The target is a DUF3426 domain-containing protein from unclassified Candidatus Omnitrophota.

Target sequence: MDFESFPDIENFQKLPHQVLIKGGVPSYESGKGAELRGIVINNIGNQIGQLRVHLVLFDENRIPVFSTSAVPEPSVLPQGGIGAFMFELKDYPKAIEDHYLYTSWRFQDE

Starting minibinder sequence: SEEELRERILELMAELEAVADDPELFEEKLEELIAALAASRLRPEFVSIPGPDGYYYNFPFYQ

Computed backbone of the complex, before any changes:
Amino acid sequence: MDFESFPDIENFQKLPHQVLIKGGVPSYESGKGAELRGIVINNIGNQIGQLRVHLVLFDENRIPVFSTSAVPEPSVLPQGGIGAFMFELKDYPKAIEDHYLYTSWRFQDE
Amino acid sequence: SEEELRERILELMAELEAVADDPELFEEKLEELIAALAASRLRPEFVSIPGPDGYYYNFPFYQ
Repeated sequence: MDFESFPDIENFQKLPHQVLIKGGVPSYESGKGAELRGIVINNIGNQIGQLRVHLVLFDENRIPVFSTSAVPEPSVLPQGGIGAFMFELKDYPKAIEDHYLYTSWRFQDE
Repeated sequence: SEEELRERILELMAELEAVADDPELFEEKLEELIAALAASRLRPEFVSIPGPDGYYYNFPFYQ
């Protein structure tokens, strides 16, 4: 998995000590679907696992119209690890105006 | 107003943490929080909120 569509991560040392998401530019096309790619950065001091990225899509009235999740690759991240994720939604009929990403995870013994 | 929405989001985050041991209530509050985050253009700090079964939830604010 590459990081072509992501922000510059050369300055990740200045990032908060958190599990972070950096999403790329989303694509929405009526009747053709949606695509969104990104990375998750484990900037916590411990290994994490059972990592999942959650996507919520919203219409022009900011009403949630769809939600799903994806497992980043890799899904077990040591301290400083990076996982890549991708969402592809084909043939979605509703209008999509915006999106929101969040993560869930557990600490995992090494 | 953005200030009212920020206060609502912070309140929902506190409520979500308070129900971390009840999966059904947690899911209900999570849906409320997501709707409020969708309605806002705020840039909150990253927050890790504990949830059921040892999971943590991180809510970045990049809309």

All structures and binding effects described here are computed, and would need experiments to confirm them.

## Round 1: Y57R/Q63R

With Y57R/Q63R in the binder, predicted affinity decreases relative to the starting design, which serves as the reference until a variant improves on it. Y57, on the binder's second strand, lies against target Y102 and S104, and the terminal Q63 rests on target Y100. The variant cannot be placed reliably on the target. Flexible, charged arginines may suit this aromatic surface poorly, though either change could be responsible.

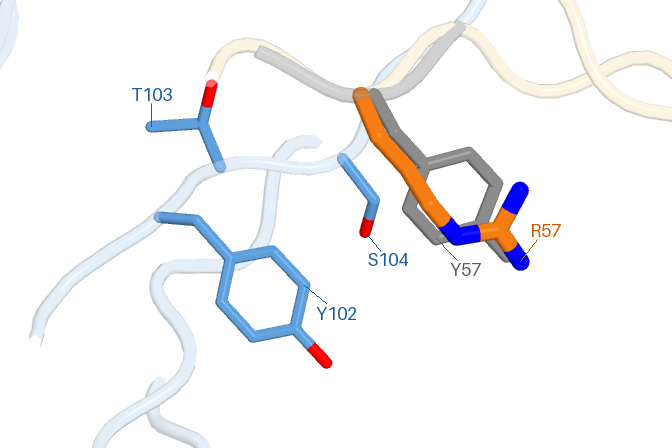
Y57R beside target Y102, T103 and S104, with the old side chain in gray, the new one in orange and target residues in blue. Throughout, dashed lines are the polar contacts of just the one model drawn; some don't hold up in repeat predictions, and the text doesn't count them.

## Round 2: S48Q/N58S

S48Q/N58S is favored by the calculation and becomes the reference. On the binder's first strand, S48 only grazes target Q18 and W105, whereas the longer glutamine packs against W105. On the second strand, S58 gives up the asparagine's hydrogen bonds to target Q18 and V19 and its packing on W105, but keeps a hydrogen bond to W105 and the backbone pairing with target T103. The smaller serine may leave room for the glutamine.

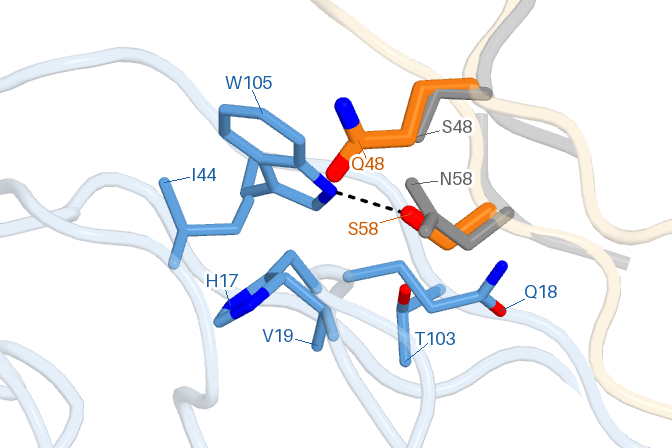
S48Q and N58S near target Q18, V19, T103 and W105.

## Round 3: S40T/Q48N/Y57M

The binder changes S40T/Q48N/Y57M lower predicted affinity sharply, and the reference stands. No dependable binding mode emerges. Loop residue S40 has only a marginal contact with target R62, so the other changes are likelier causes: asparagine shortens the side chain that reaches target W105, and methionine removes the flat ring lying on target Y102 and S104.

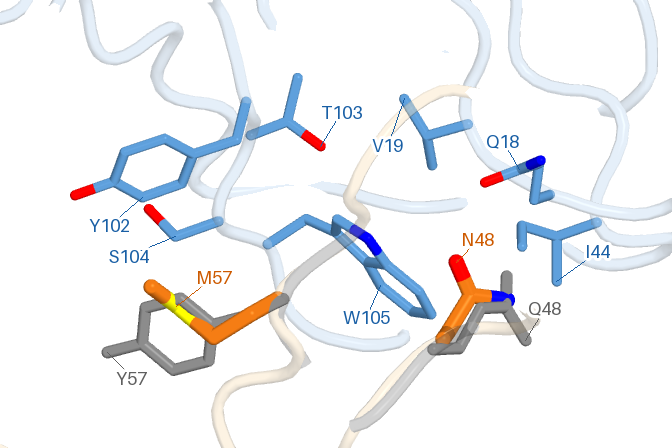
Q48N and Y57M with target Q18, Y102, S104 and W105.

## Round 4: Y56I/Y57K

Under Y56I/Y57K the modelled interface deteriorates severely, and the pair is dropped. Binder Y56 pairs its backbone with target W105 and packs on W105 and F107, while its neighbor Y57 covers target Y102 and S104. With both rings gone, the position of the binder becomes uncertain. Backbone pairing does not require a tyrosine, so lost side-chain packing is a plausible cause, but this round cannot say at which position.

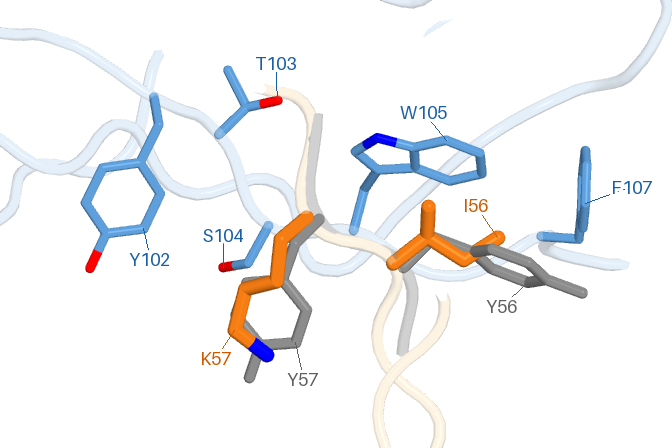
Y56I and Y57K facing target Y102, S104, W105 and F107.

## Round 5: F46Y/Q48S/Y55E

F46Y/Q48S/Y55E is strongly disfavored by the calculation and is not kept. In the reference, binder F46 sits on target P16 and Q18, Q48 on target W105, and Y55 against target Q50, W105 and R106. The variant has no trustworthy placement. Glutamate might seem a good partner for R106, but it lacks tyrosine's broad face, and returning to S48 probably weakens the packing on W105 further.

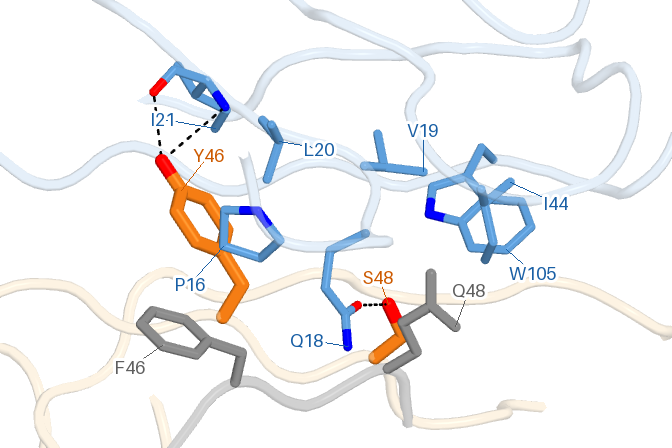
F46Y and Q48S near target P16, Q18, L20 and W105.

## Round 6: G54I/Y56N

For G54I/Y56N, predicted affinity is much lower, so the reference is unchanged. Binder G54 begins the second strand and just brushes target W105 and R106. Glycine can adopt backbone angles that a branched isoleucine cannot, and a small polar asparagine at 56 offers little to the rings of target W105 and F107. Both explanations are tentative, because the variant yields no reliable complex.

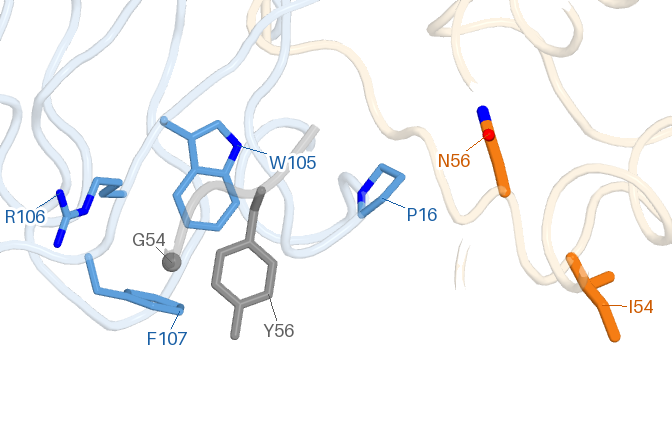
G54I and Y56N near target W105, R106 and F107, with the variant laid onto the earlier design's pose.

## Round 7: A39V/Y57L

A39V/Y57L decreases predicted affinity and is set aside. Binder A39, at the end of the second helix, is only lightly in contact with target R62. Leucine at 57 is hydrophobic but cannot reproduce a tyrosine's flat surface against target Y102 and S104, and again the binding mode is unresolved. Arginine, methionine, lysine and leucine have now all appeared here in disfavored variants. That points to Y57 as important, although it is never changed alone.

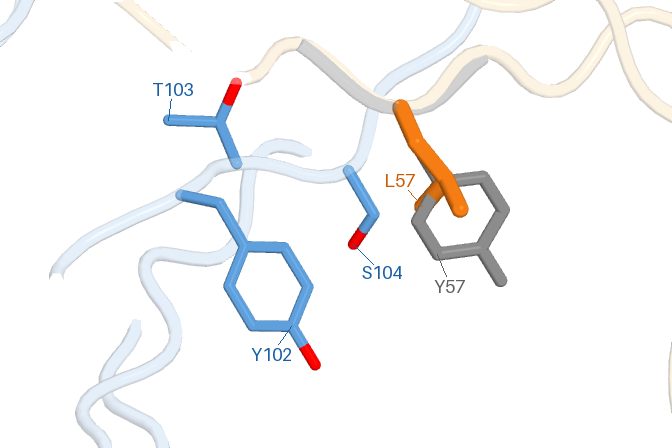
Y57L against target Y102, T103 and S104.

## Round 8: D53V/Y55I

With D53V/Y55I, the modelled interface deteriorates, and neither change is retained. Binder D53, in the loop before the second strand, only skims target R106, while Y55 packs against target Q50, W105 and R106. The calculation finds no convincing arrangement for the variant. Isoleucine lacks the ring and hydroxyl that probably suit this mixed polar and aromatic patch, and valine removes a negative charge near the arginine.

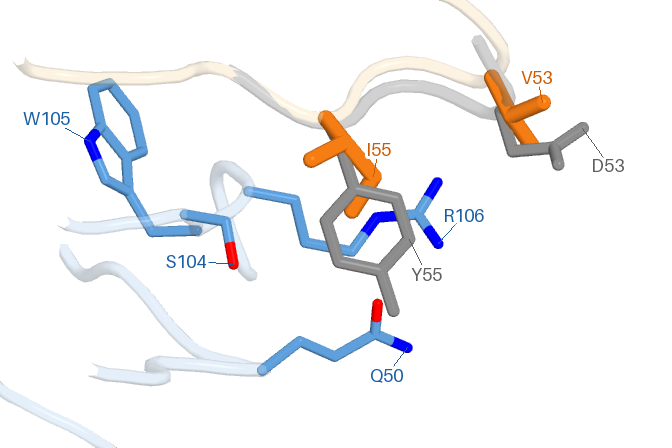
D53V and Y55I beside target Q50, S104, W105 and R106.

## Round 9: I34Y/A39G/Y55Q

The combination I34Y/A39G/Y55Q gives lower predicted affinity, and the reference holds. On the binder's second helix, Y34 keeps the isoleucine's contacts with target V56, Y100 and Y102 and also reaches F58 and P64. G39 forms a backbone hydrogen bond to target R62. Binder Q55, however, makes only glancing contact where the tyrosine packed on target Q50, W105 and R106. That loss may outweigh the gains, though a bulky Y34 or a helix-weakening glycine could also cost something.

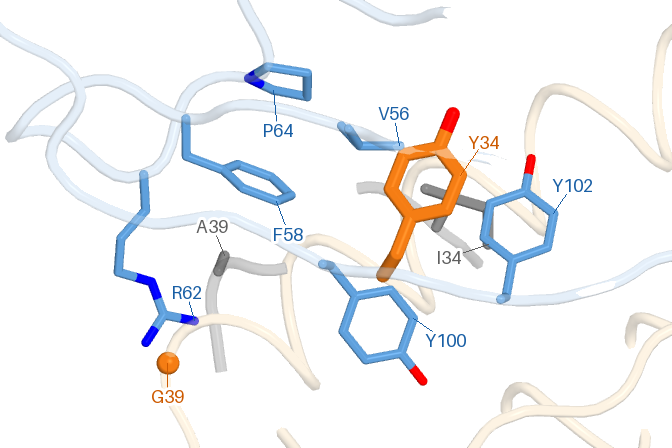
I34Y and A39G among target V56, F58, R62, P64, Y100 and Y102.

## Round 10: I34V/F61Q

I34V/F61Q increases predicted affinity, and this variant is the new reference. Binder V34 still packs on target V56 and Y102 but no longer on Y100. In the binder's tail, F61 only grazes target Y100, and the glutamine has no persistent partner. The contacts do not explain the gain. A smaller residue might let the helix settle better, or replacing a poorly buried phenylalanine might help.

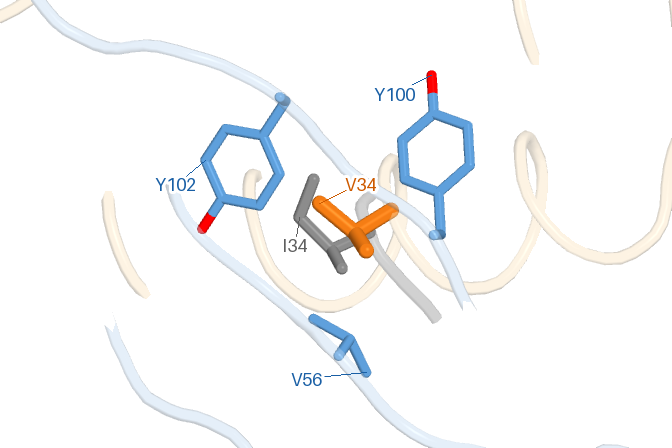
I34V next to target V56, Y100 and Y102.

## Round 11: R43F/V47S

After R43F/V47S, predicted affinity is essentially unchanged, so the reference stays. Binder loop residue R43 lies on target Y100, a contact the phenylalanine does not maintain, and position 47 remains at the fringe of target Q18. Meanwhile binder L30, V34 and A39 gain packing on target Y102, Y100 and R62, respectively, which may offset the loss.

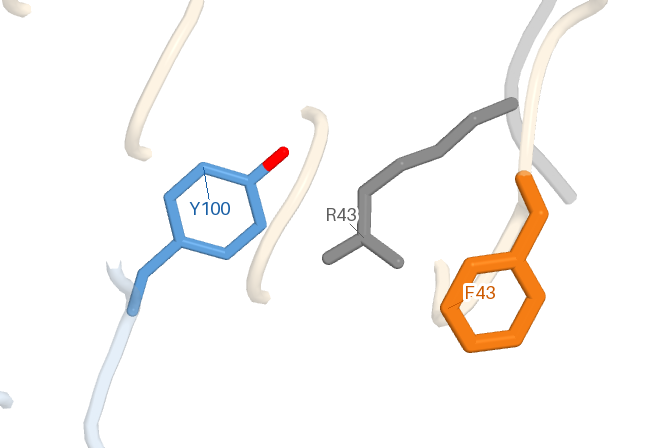
R43F near target Y100.

## Round 12: D53E/P60A

With D53E/P60A the modelled interface improves, and both changes carry forward. Binder E53 is as peripheral to target R106 as the aspartate was. Just past the second strand, P60 packs on target I21, whereas A60 packs on target Q18 and forms a backbone hydrogen bond with I21. Proline has no backbone NH, so replacing it plausibly frees the tail to pair with this target strand. Binder Y62 now also bonds to the I21 backbone, and L30 and V34 gain contact with target Y102 and Y100.

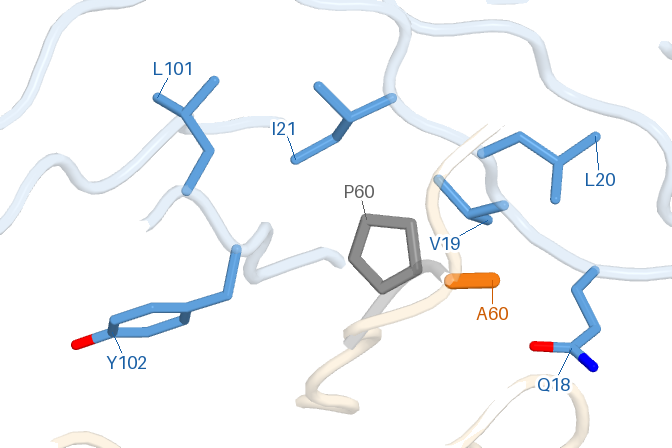
P60A alongside target Q18, L20, I21 and Y102.

## Round 13: L42Y/Q63I

L42Y/Q63I is neither favored nor disfavored by the calculation, and is not adopted. Binder loop residue 42 loses its faint contact with target Y100, and residue 63 stays at the edge of target K22. Elsewhere, binder F46 gains packing on target L20 and the V47 backbone bonds to target Q18. Against that, binder V34 and A38 leave target Y100, and binder R43 approaches the similarly charged target R62. These shifts may cancel.

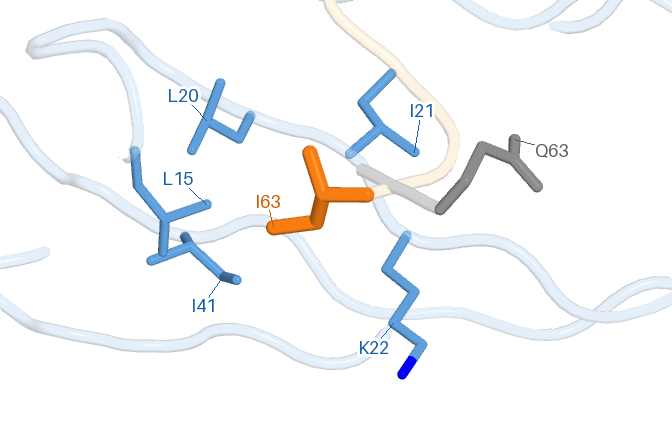
Q63I near target L15, L20, I21 and K22.

## Round 14: A39N/E45S/Y56F

Predicted affinity for A39N/E45S/Y56F is about level with the reference, which remains in place. Binder N39 hydrogen-bonds to target R62, and S45 packs on target P7 and bonds through its backbone to target Q18. Binder R41 also moves away from the like charge of R62, yet these apparent gains bring no net benefit. Binder F56 preserves the backbone pairing with target W105 and the packing on W105 and F107, suggesting that the tyrosine hydroxyl is dispensable.

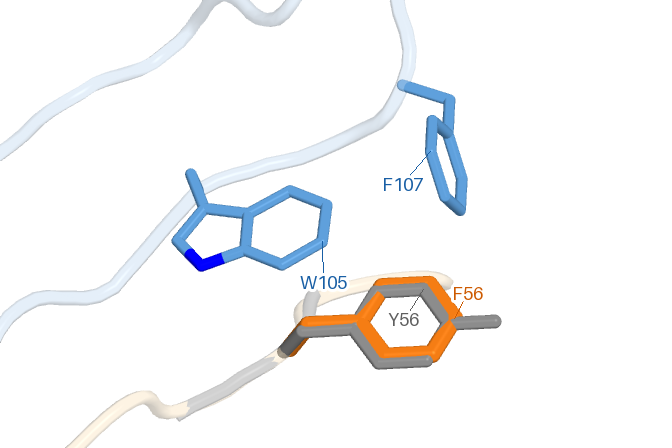
Y56F against target W105 and F107.

## Round 15: A35T/Y56I/Y62L

A35T/Y56I/Y62L has higher predicted affinity and takes over as the reference. On the second helix, binder T35 packs on target F58, which alanine scarcely reached. In the tail, L62 keeps the tyrosine's contacts with target L15, I21 and K22 and adds the hydrophobic L20. Binder R41 no longer sits close to target R62. Credit cannot be divided among the changes.

Binder I56 retains the tyrosine's contacts with target W105 and F107. Its tolerance here suggests that Y57K was the larger problem in round 4, although the surrounding sequence has changed since.

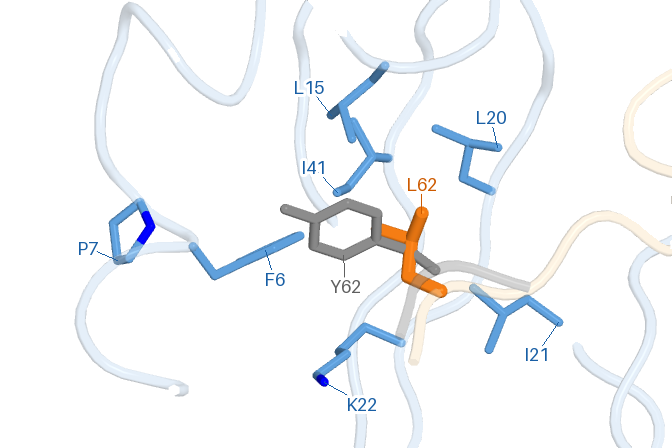
Y62L among target L15, L20, I21 and K22.

## Round 16: F46P/V47I

F46P/V47I raises predicted affinity, and the variant becomes the reference. In the loop before the binder's first strand, F46 has a backbone hydrogen bond to target Q18, while P46 instead packs on target P16 and Q18. I47 has no lasting target contact, and binder A60 shifts from target Q18 to L20. Proline may help by stiffening the loop, and isoleucine by supporting the strand. Unlike at position 60, a proline here appears compatible with the interface.

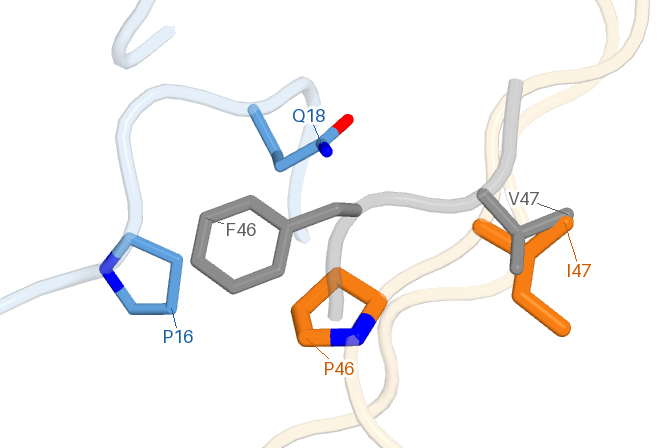
F46P and V47I beside target P16 and Q18.

## Round 17: I56L/Q63E

I56L/Q63E leaves predicted affinity much the same and is not carried forward. Binder L56 pairs with target W105 and packs on W105 and F107 just as isoleucine does, consistent with a site that accepts several hydrophobic shapes. Binder E63 remains marginal to target K22 despite their opposite charges. Binder Q48 trades target Q18 for W105, and S58 picks up target V19.

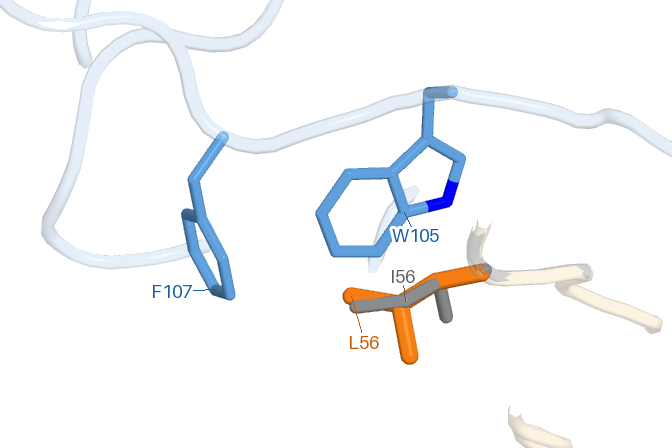
I56L against target W105 and F107.

## Round 18: M13V/P44N/Q63N

With M13V/P44N/Q63N, the modelled interface is no better or worse, so the reference is retained. Binder positions 13, in the first helix, and 44, in a loop, stay clear of the target. N63 gains a backbone hydrogen bond to target K22, and binder R43 forms a salt bridge with target D98 and hydrogen bonds to target H99 and Y100. Binder A60 loses target L20. The new polar contacts may do little more than replace interactions with water.

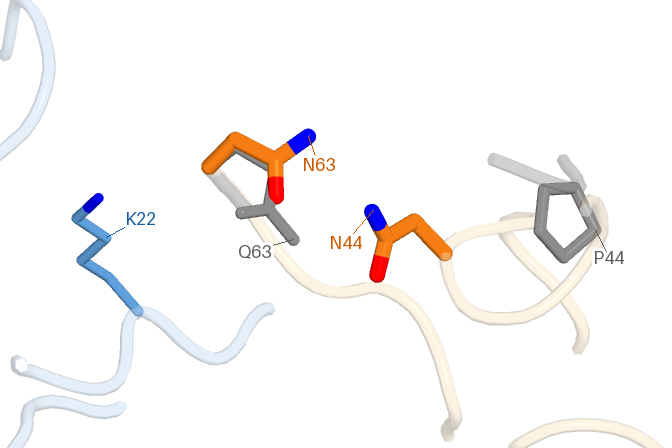
P44N and Q63N, with target K22.

## Round 19: L16S/E31M

L16S/E31M makes no appreciable difference to predicted affinity and is not kept. Binder position 16, in the first helix, is away from the interface. On the second helix, M31 keeps the glutamate's packing on target P64 and extends to target V56. Binder Y55 gains target S104, and A60 moves from target L20 to Q18. The added hydrophobic contact brings no evident reward in this combination.

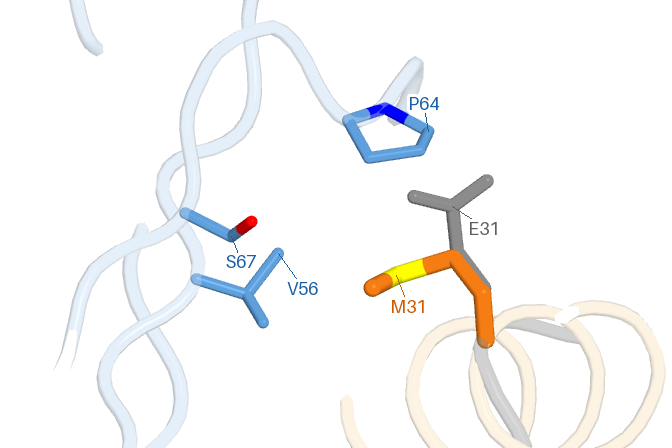
E31M near target V56, P64 and S67.

## What the target wants from a binder

The best design is the round 16 reference, which carries I34V/A35T/F46P/V47I/S48Q/D53E/Y56I/N58S/P60A/F61Q/Y62L. Its predicted affinity is far higher than that of the starting design, and its interface is modelled with confidence.

Final sequence: SEEELRERILELMAELEAVADDPELFEEKLEELVTALAASRLRPEPIQIPGPEGYIYSFAQLQ

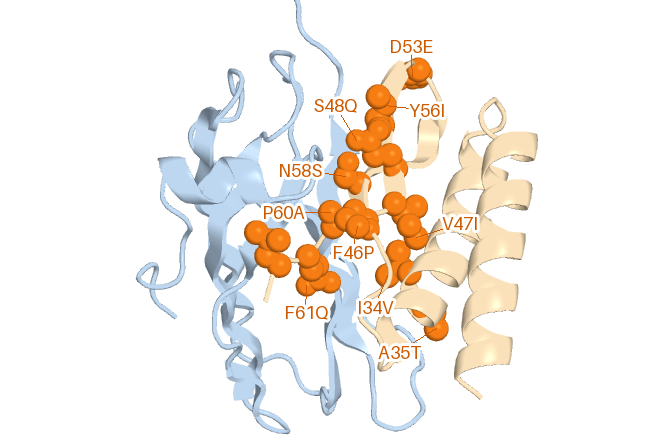
The whole final complex, with the target in pale blue, the binder in pale orange and side chains that differ from the start as orange spheres.

The predictions favor a binder strand that pairs its backbone with target T103 and W105, through binder positions 58 and 56. Along it, they favor tyrosine at 55, against target Q50, W105 and R106, and at 57, against target Y102 and S104. Position 56 accepts aromatic or aliphatic hydrophobic side chains facing target W105 and F107. A small serine at 58, together with glutamine at 48, suits the area around target W105 and Q18.

Beyond the strand, the calculations favor a tail whose backbone can bond to target I21, with alanine at 60 and leucine at 62 covering target L15 and L20. Binder Q61 ends up hydrogen-bonded to the backbone of target L101, and P46 rests on target P16 and Q18. On the second helix, compact side chains such as V34, T35 and A38, alongside L30 and L37, fit the hydrophobic face formed by target V56, F58, Y100 and Y102.

The predictions argue against replacing binder Y55 or Y57 with non-aromatic residues, against proline at 60, and against combining a bulky residue at 54 with a polar one at 56. Extra contacts around binder positions 31, 39, 43 and 63 bring no clear predicted gain. Because every round combines changes, these preferences are inferences, best supported where several variants agree.